# A nanobody against an HTH LysR-type domain-containing protein

Target, an HTH LysR-type domain-containing protein from Chloroflexota: MELRQLISFYHVARLRSVSKAARTLELGQPTVTTHLRKLEDEFDIVLFDRIKRPIQLTSEGSTLLELVTPVIQAVDTLKNPKRTTASAEDHS

Starting nanobody, numbered sequentially along its chain: EVQLVESGGGLVQAGGSLRLFCAASGFTVSHLGMAWLRQAPGKRREWVALIRFTGKTYYADSVKDRFTISRDNAKNTVSLQMNSLKPEDTAIYFCARDLLGRLDLWGQGTQVTVSS

Computed backbone of the complex, before any changes:
Amino acid sequence: MELRQLISFYHVARLRSVSKAARTLELGQPTVTTHLRKLEDEFDIVLFDRIKRPIQLTSEGSTLLELVTPVIQAVDTLKNPKRTTASAEDHS
Amino acid sequence: EVQLVESGGGLVQAGGSLRLFCAASGFTVSHLGMAWLRQAPGKRREWVALIRFTGKTYYADSVKDRFTISRDNAKNTVSLQMNSLKPEDTAIYFCARDLLGRLDLWGQGTQVTVSS
Repeated sequence: MELRQLISFYHVARLRSVSKAARTLELGQPTVTTHLRKLEDEFDIVLFDRIKRPIQLTSEGSTLLELVTPVIQAVDTLKNPKRTTASAEDHS
Repeated sequence: EVQLVESGGGLVQAGGSLRLFCAASGFTVSHLGMAWLRQAPGKRREWVALIRFTGKTYYADSVKDRFTISRDNAKNTVSLQMNSLKPEDTAIYFCARDLLGRLDLWGQGTQVTVSS
């Protein structure tokens, strides 16, 4: 399991599109598809219902998204260190 | 509602065969891992067989080459073919859902009794 795979999954779920997620992440669509397949194998679940359009999470995919969302938010916090709670009080 | 219902248990002579069935409702058996476990009287529940979402199968050493786990995606069922049964296979057999590494749903179980 790699962080970039979780990021790909998060964006595909949010945008309901592999192509839009690939553009947002500046990745090829085959790379995003590979990330999803590796996560499916890692967690032994099917992530998306591929029959319907736009693509939709399976119930199992939704369960994983609930666990992944805090990880993505923590990564965003690391990339944007200005967003601190306790330390910000000392400088405002 | 999510539910698993086991069936097909019974009394069988040693050396015989039996096929167990597990009907799932409220979720799709091919989207995740499905397992069979068993519990003999006075013993802890033990793992027997697993089928991954891909269809790849795994077995406890004690049942390898005698038992076969399979699924029928059209009927949304999982089954366990048990051949060359031994008295030590006597147990209540449970079908279980393996979601993200946790057995979070199983049924009431079905009794298998192997007489010598």

All structures and outcomes here are computed, with each verdict resting on a score for the modelled interface and none checked by experiment.

## CDR1 and CDR2

In the nanobody's CDR1, S30 grazes target V46, while H31 rests against target V46, T58 and E60, hydrogen-bonding to E60 and, backbone to backbone, to V46. What do the substitutions S30V and H31W do?

Prediction: The candidate is far inferior by the score, so the starting sequence remains the working design. No reliable binding pose emerges. Tryptophan may be too bulky, though either substitution could be responsible.

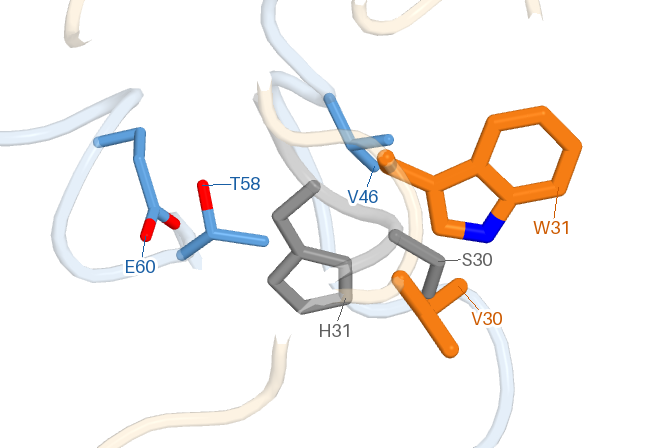
S30V and H31W overlaid on the earlier pose near target V46, T58 and E60, with old side chains gray, new ones orange and target residues blue. The close-ups each come from a single predicted structure, whose polar contacts are dashed; the text counts only contacts that most of the models share.

Binder T54, in CDR2, has no consistent contact with the target. Does T54N matter?

Prediction: The candidate is superior and becomes the working design. The asparagine only brushes target D41. A polar amide suits an acidic neighbour, but so faint a contact hardly explains the gain.

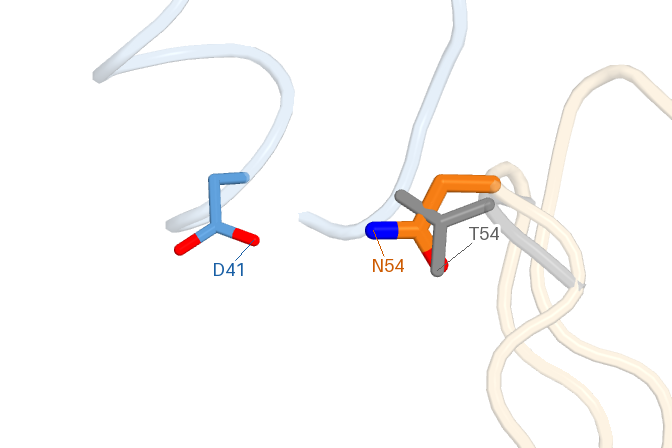
T54N beside target D41.

Binder L32 leans on target E60, which H31 also contacts along with V46 and T58. How does H31R with L32Y fare?

Prediction: It is far inferior, with no dependable placement on the target. Arginine might seem a natural partner for glutamate, but both new side chains are larger and may crowd this spot.

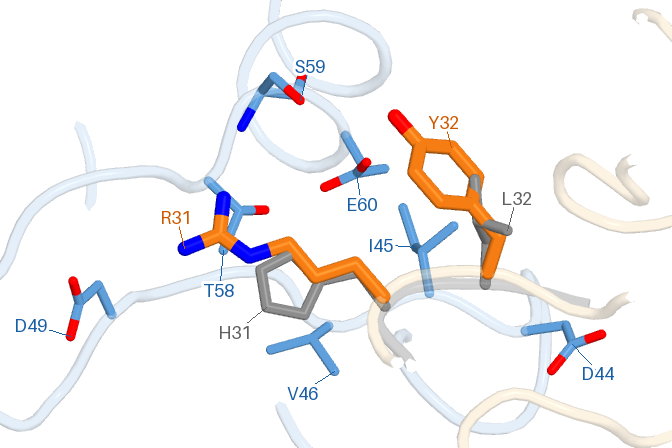
H31R and L32Y overlaid on the earlier pose near target V46, T58 and E60.

Binder R52 forms a salt bridge with target D41, hydrogen-bonds to its backbone and lies against target D44. What follows from R52Y?

Prediction: By the score, the result is far inferior. The model cannot settle on a complex, probably because tyrosine removes a positive charge beside two aspartates.

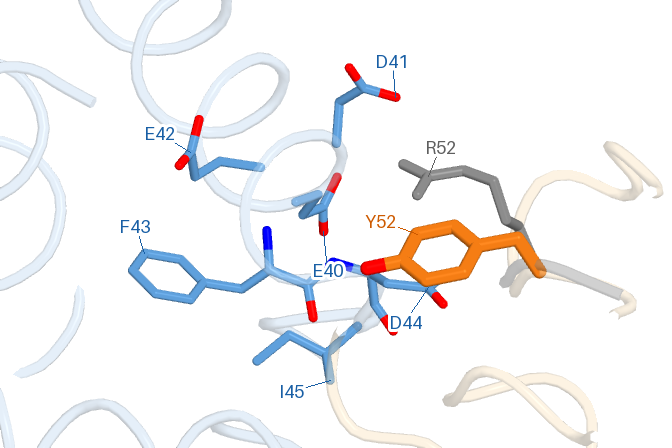
R52Y overlaid on the earlier pose near target D41 and D44.

Suppose H31R, at the contact with target V46, T58 and E60, comes with N54T, replacing the residue that brushes target D41. What then?

Prediction: This candidate is far inferior and has no trustworthy pose. It amounts to the starting sequence plus H31R, which points to the arginine as the cause.

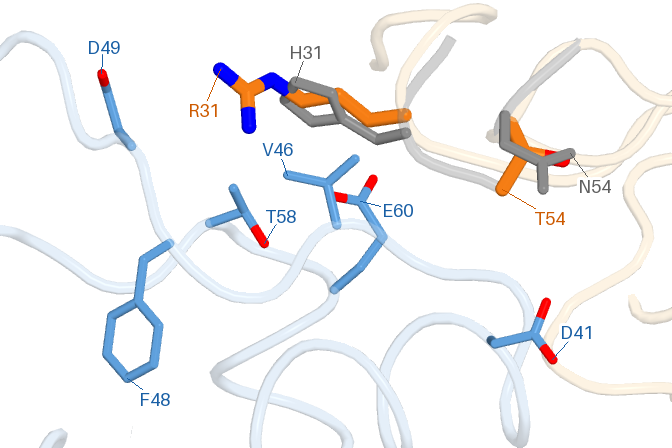
H31R and N54T overlaid on the earlier pose near target D41, V46, T58 and E60.

## CDR3 and CDR1 around target E60

Binder L99, in CDR3, sits against target E60. How does its isomer do, in L99I?

Prediction: Isoleucine proves far inferior. It only skims target I45 and E60, and binder L100 loses contact with target I45. Binder G33 switches to a backbone-to-backbone bond with target D44, R52 gains a salt bridge to D44, and L100 bonds to the backbone of target F43, yet these do not compensate. Branching next to the backbone may fit this loop poorly.

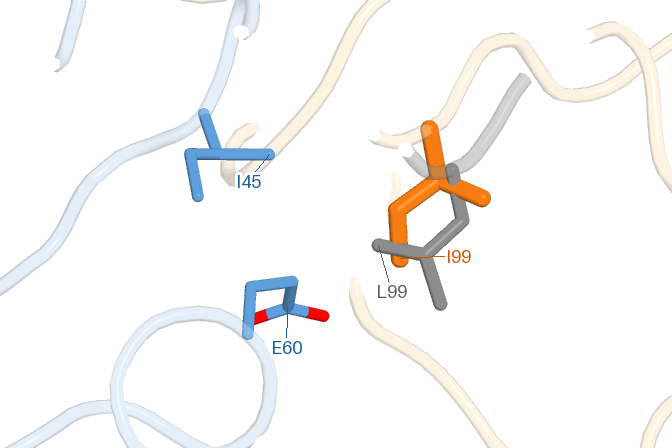
L99I with target I45 and E60.

What happens when H31M alone replaces the ring that meets target V46, T58 and E60?

Prediction: The score rates it far inferior, and the docking becomes uncertain. Methionine can pack, but it cannot donate a side-chain hydrogen bond to target E60, which may be part of the reason.

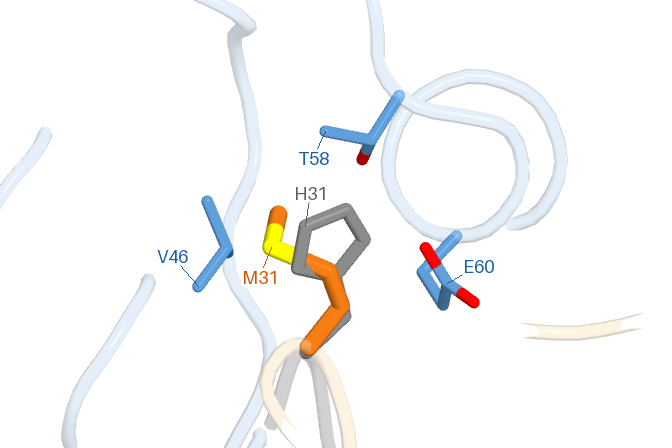
H31M overlaid on the earlier pose near target V46, T58 and E60.

Binder L100 nestles against the hydrophobic target residues F43, I45 and L64. How does L100F do alongside H31W, at the contact with target V46, T58 and E60?

Prediction: The pair is far inferior and yields no credible complex. H31W recurs from an earlier loss, which casts suspicion on it without isolating it.

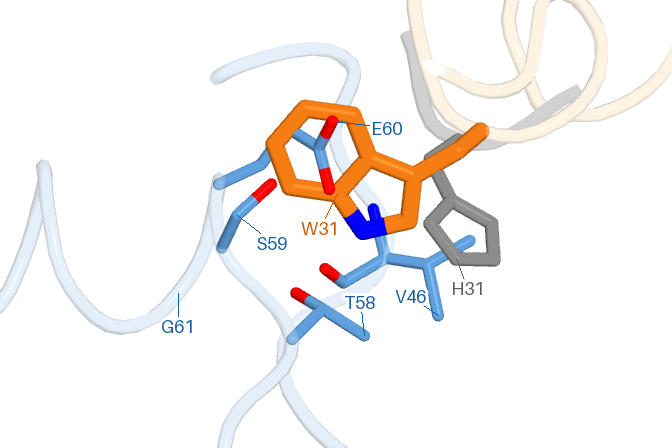
H31W overlaid on the earlier pose near target V46, T58 and E60.

## The contacts along target E40 to V46

Binder F53 lies across target E40, D41, D44 and I45, and its backbone hydrogen-bonds to D44. What if F53I accompanies L100F, beside target F43, I45 and L64?

Prediction: The candidate is inferior. Binder F100 extends its reach to target T63 and L67, and G33 gains a backbone-to-backbone bond with target D44. However, I53 keeps the backbone bond and picks up target V46 while leaving E40 and D41, and binder H31 lets go of target E60. These losses may outweigh the wider hydrophobic contact, though the two substitutions cannot be separated.

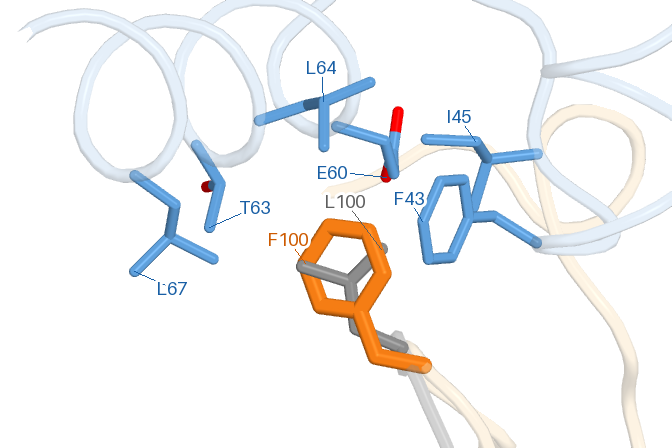
L100F among target F43, I45, E60, T63, L64 and L67.

What about F53K, which puts a positive charge where the ring covers target E40, D41, D44 and I45?

Prediction: Lysine is far inferior, leaving the binder without a well-defined position. Despite the surrounding acids, this site appears to need a broad ring more than a flexible, charged chain.

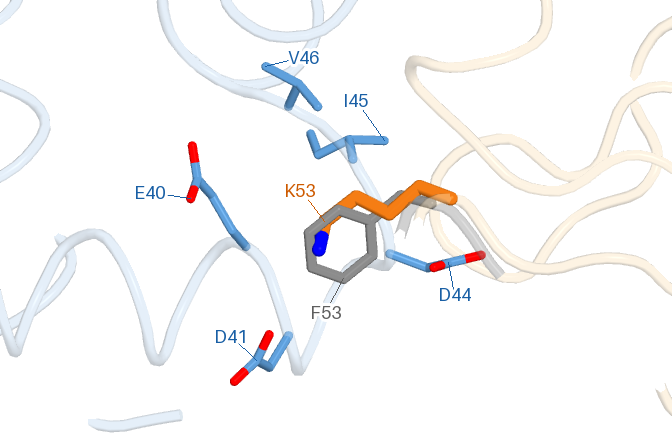
F53K with target E40, D41, D44, I45 and V46.

The backbone of binder G33 hydrogen-bonds to target D44, and H31 spans target V46, T58 and E60. How do H31T and G33A fare together?

Prediction: They are far inferior by the score. Binder T31 keeps both hydrogen bonds and the packing on target V46, but no longer packs against T58 or E60. Binder A33 touches target D44 without the former hydrogen bond, and R52 gains a salt bridge to D44. Reduced packing or an intruding methyl group could each explain the drop.

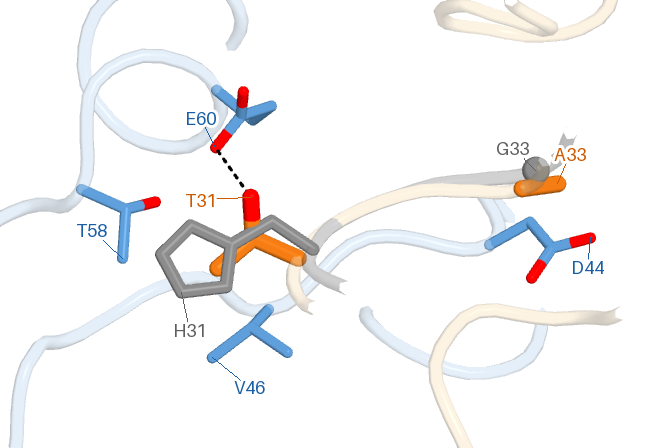
H31T and G33A with target D44, V46, T58 and E60.

## Binder positions 31 and 100

Histidine 31 touches two target residues with methyl groups, V46 and T58, as well as E60. What does H31I do?

Prediction: The outcome is far inferior, with no convincing arrangement of the two proteins. As with methionine, hydrophobic contact alone seems unable to replace a polar ring.

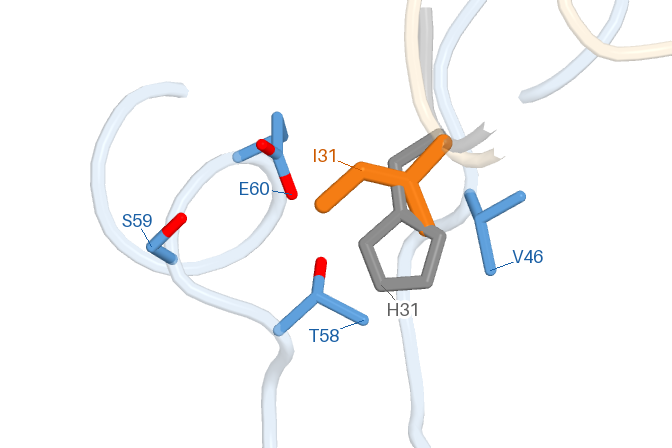
H31I overlaid on the earlier pose near target V46, T58 and E60.

H31F offers target V46, T58 and E60 a different ring, while L100V shortens the side chain against target F43, I45 and L64. What results?

Prediction: The score places this candidate far below the working design, and its pose is unresolved. Phenylalanine lacks a hydrogen-bond donor on its ring and valine has less reach, so either may contribute.

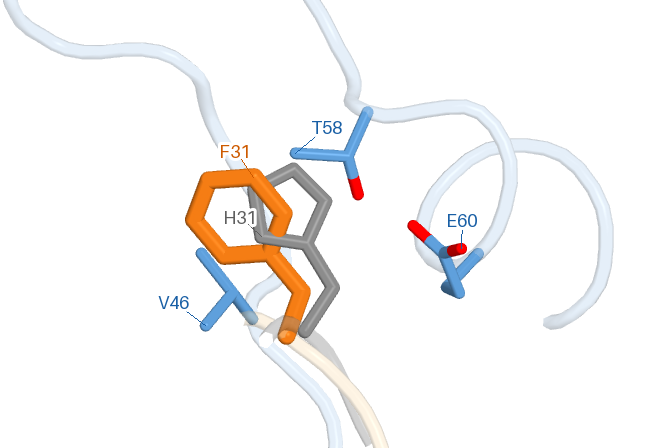
H31F overlaid on the earlier pose near target V46, T58 and E60.

H31N presents an amide to target V46, T58 and E60, and L100W enlarges the residue facing target F43, I45 and L64. How does this combination do?

Prediction: It is far inferior, and no reliable complex forms in the model. Asparagine may offer too little surface, or tryptophan too much.

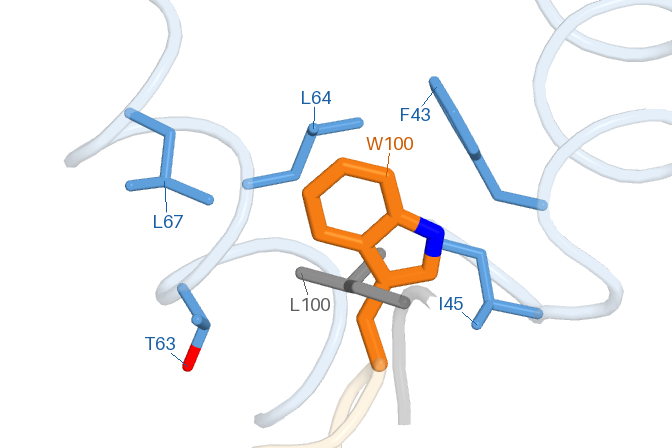
L100W with target F43, I45, T63, L64 and L67.

## CDR2 and CDR3 around target D44 and E60

Binder D98 sits close to target D44, which shares its charge, and binder F53 covers target E40, D41, D44 and I45. What do F53Y and D98R bring?

Prediction: The pair is superior by the score, and both substitutions enter the working design. Binder Y53 keeps the ring's contacts, adds target V46 and hydrogen-bonds to D41. Binder R98 rests on target D44 and forms a salt bridge, turning a likely repulsion into an attraction.

Backbone-to-backbone bonds also appear from binder G33 to target D44, replacing its earlier bond, and from binder L100 and G101 to target F43. Binder R52 loses its salt bridge to target D41, and L100 leaves target I45. Both substitutions make chemical sense, but neither can take the credit alone.

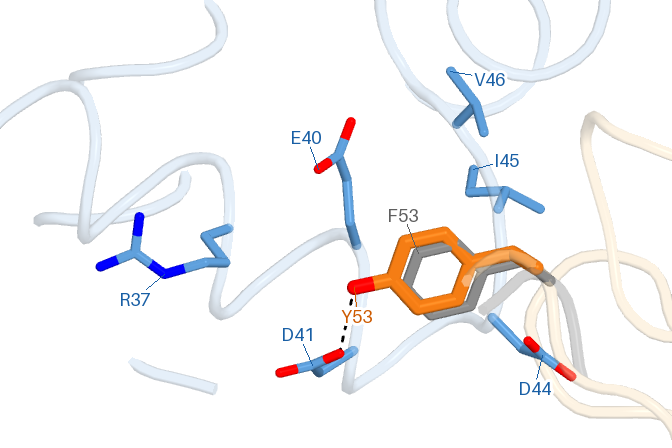
F53Y with target R37, E40, D41, D44, I45 and V46.

Binder R52 now bonds to the backbone of target D41 and forms a salt bridge with D44, while L99 still meets target E60. What comes of R52N with L99I?

Prediction: This candidate is far inferior. Binder N52 touches target D44 but makes neither bond, and I99 merely grazes target F43, I45 and E60. The lost charge plausibly hurts, although L99I already did poorly by itself.

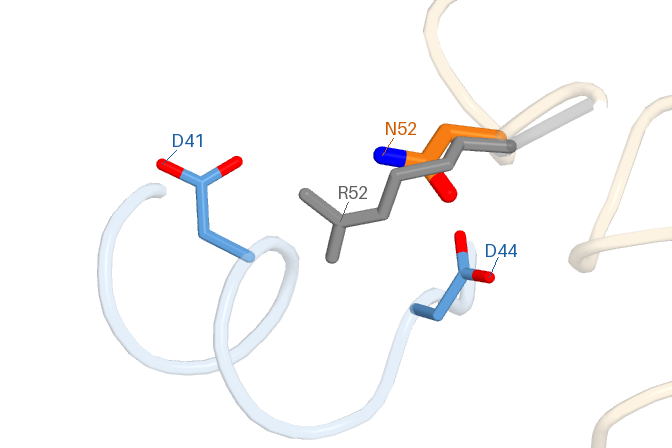
R52N with target D41 and D44.

How does L99H change the contact with target E60?

Prediction: The score is essentially level, so the working design keeps leucine. Binder H99 touches both target E60 and T63, while binder L100 loses its backbone bond to target F43. The gain and loss may cancel.

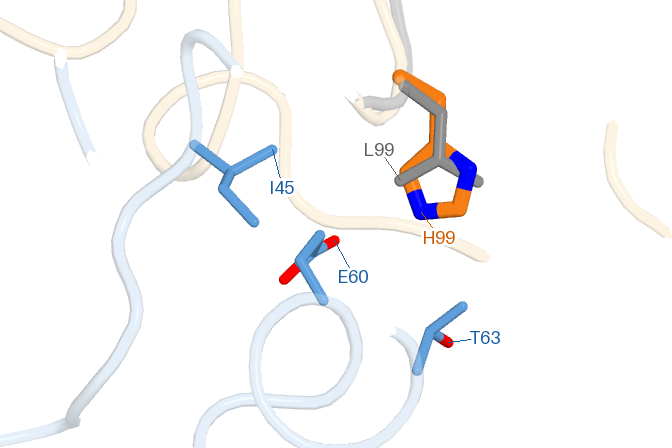
L99H with target I45, E60 and T63.

## What this target favors

The best design carries T54N, F53Y and D98R. It is far superior to the start by the score, and its predicted interface is moderately confident.

Its sequence: EVQLVESGGGLVQAGGSLRLFCAASGFTVSHLGMAWLRQAPGKRREWVALIRYNGKTYYADSVKDRFTISRDNAKNTVSLQMNSLKPEDTAIYFCARRLLGRLDLWGQGTQVTVSS

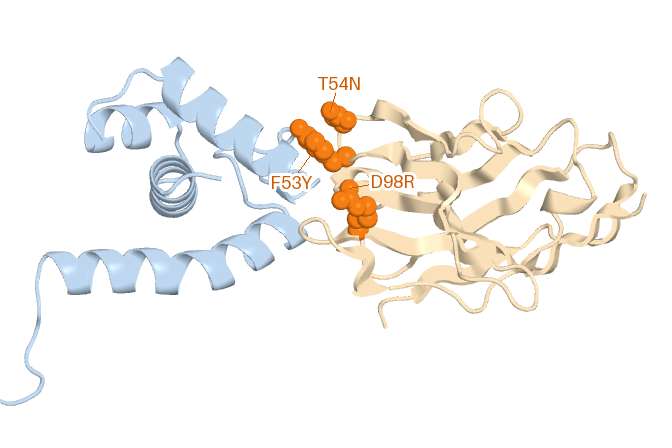
The final complex, with the target pale blue, the binder pale orange and the side chains that differ from the start as orange spheres.

The predictions favor a binder that meets the acidic target residues D41 and D44 with arginines at 52 and 98, an aromatic ring at 53, and asparagine at 54. Tyrosine at 53 and arginine at 98 are supported only as a pair. Histidine at 31 appears best placed to combine packing on target V46 and T58 with a hydrogen bond to E60, and every candidate that replaces it is far inferior.

Glycine at 33 and leucine at 100 seem worth keeping, for their backbone bonds to target D44 and F43 and the leucine's packing on F43 and L64, though neither is varied alone. Position 99 accepts leucine or histidine. The predictions argue against isoleucine at 99, tyrosine at 52, and adding positive charge at 31 or 53 simply because an acid lies nearby.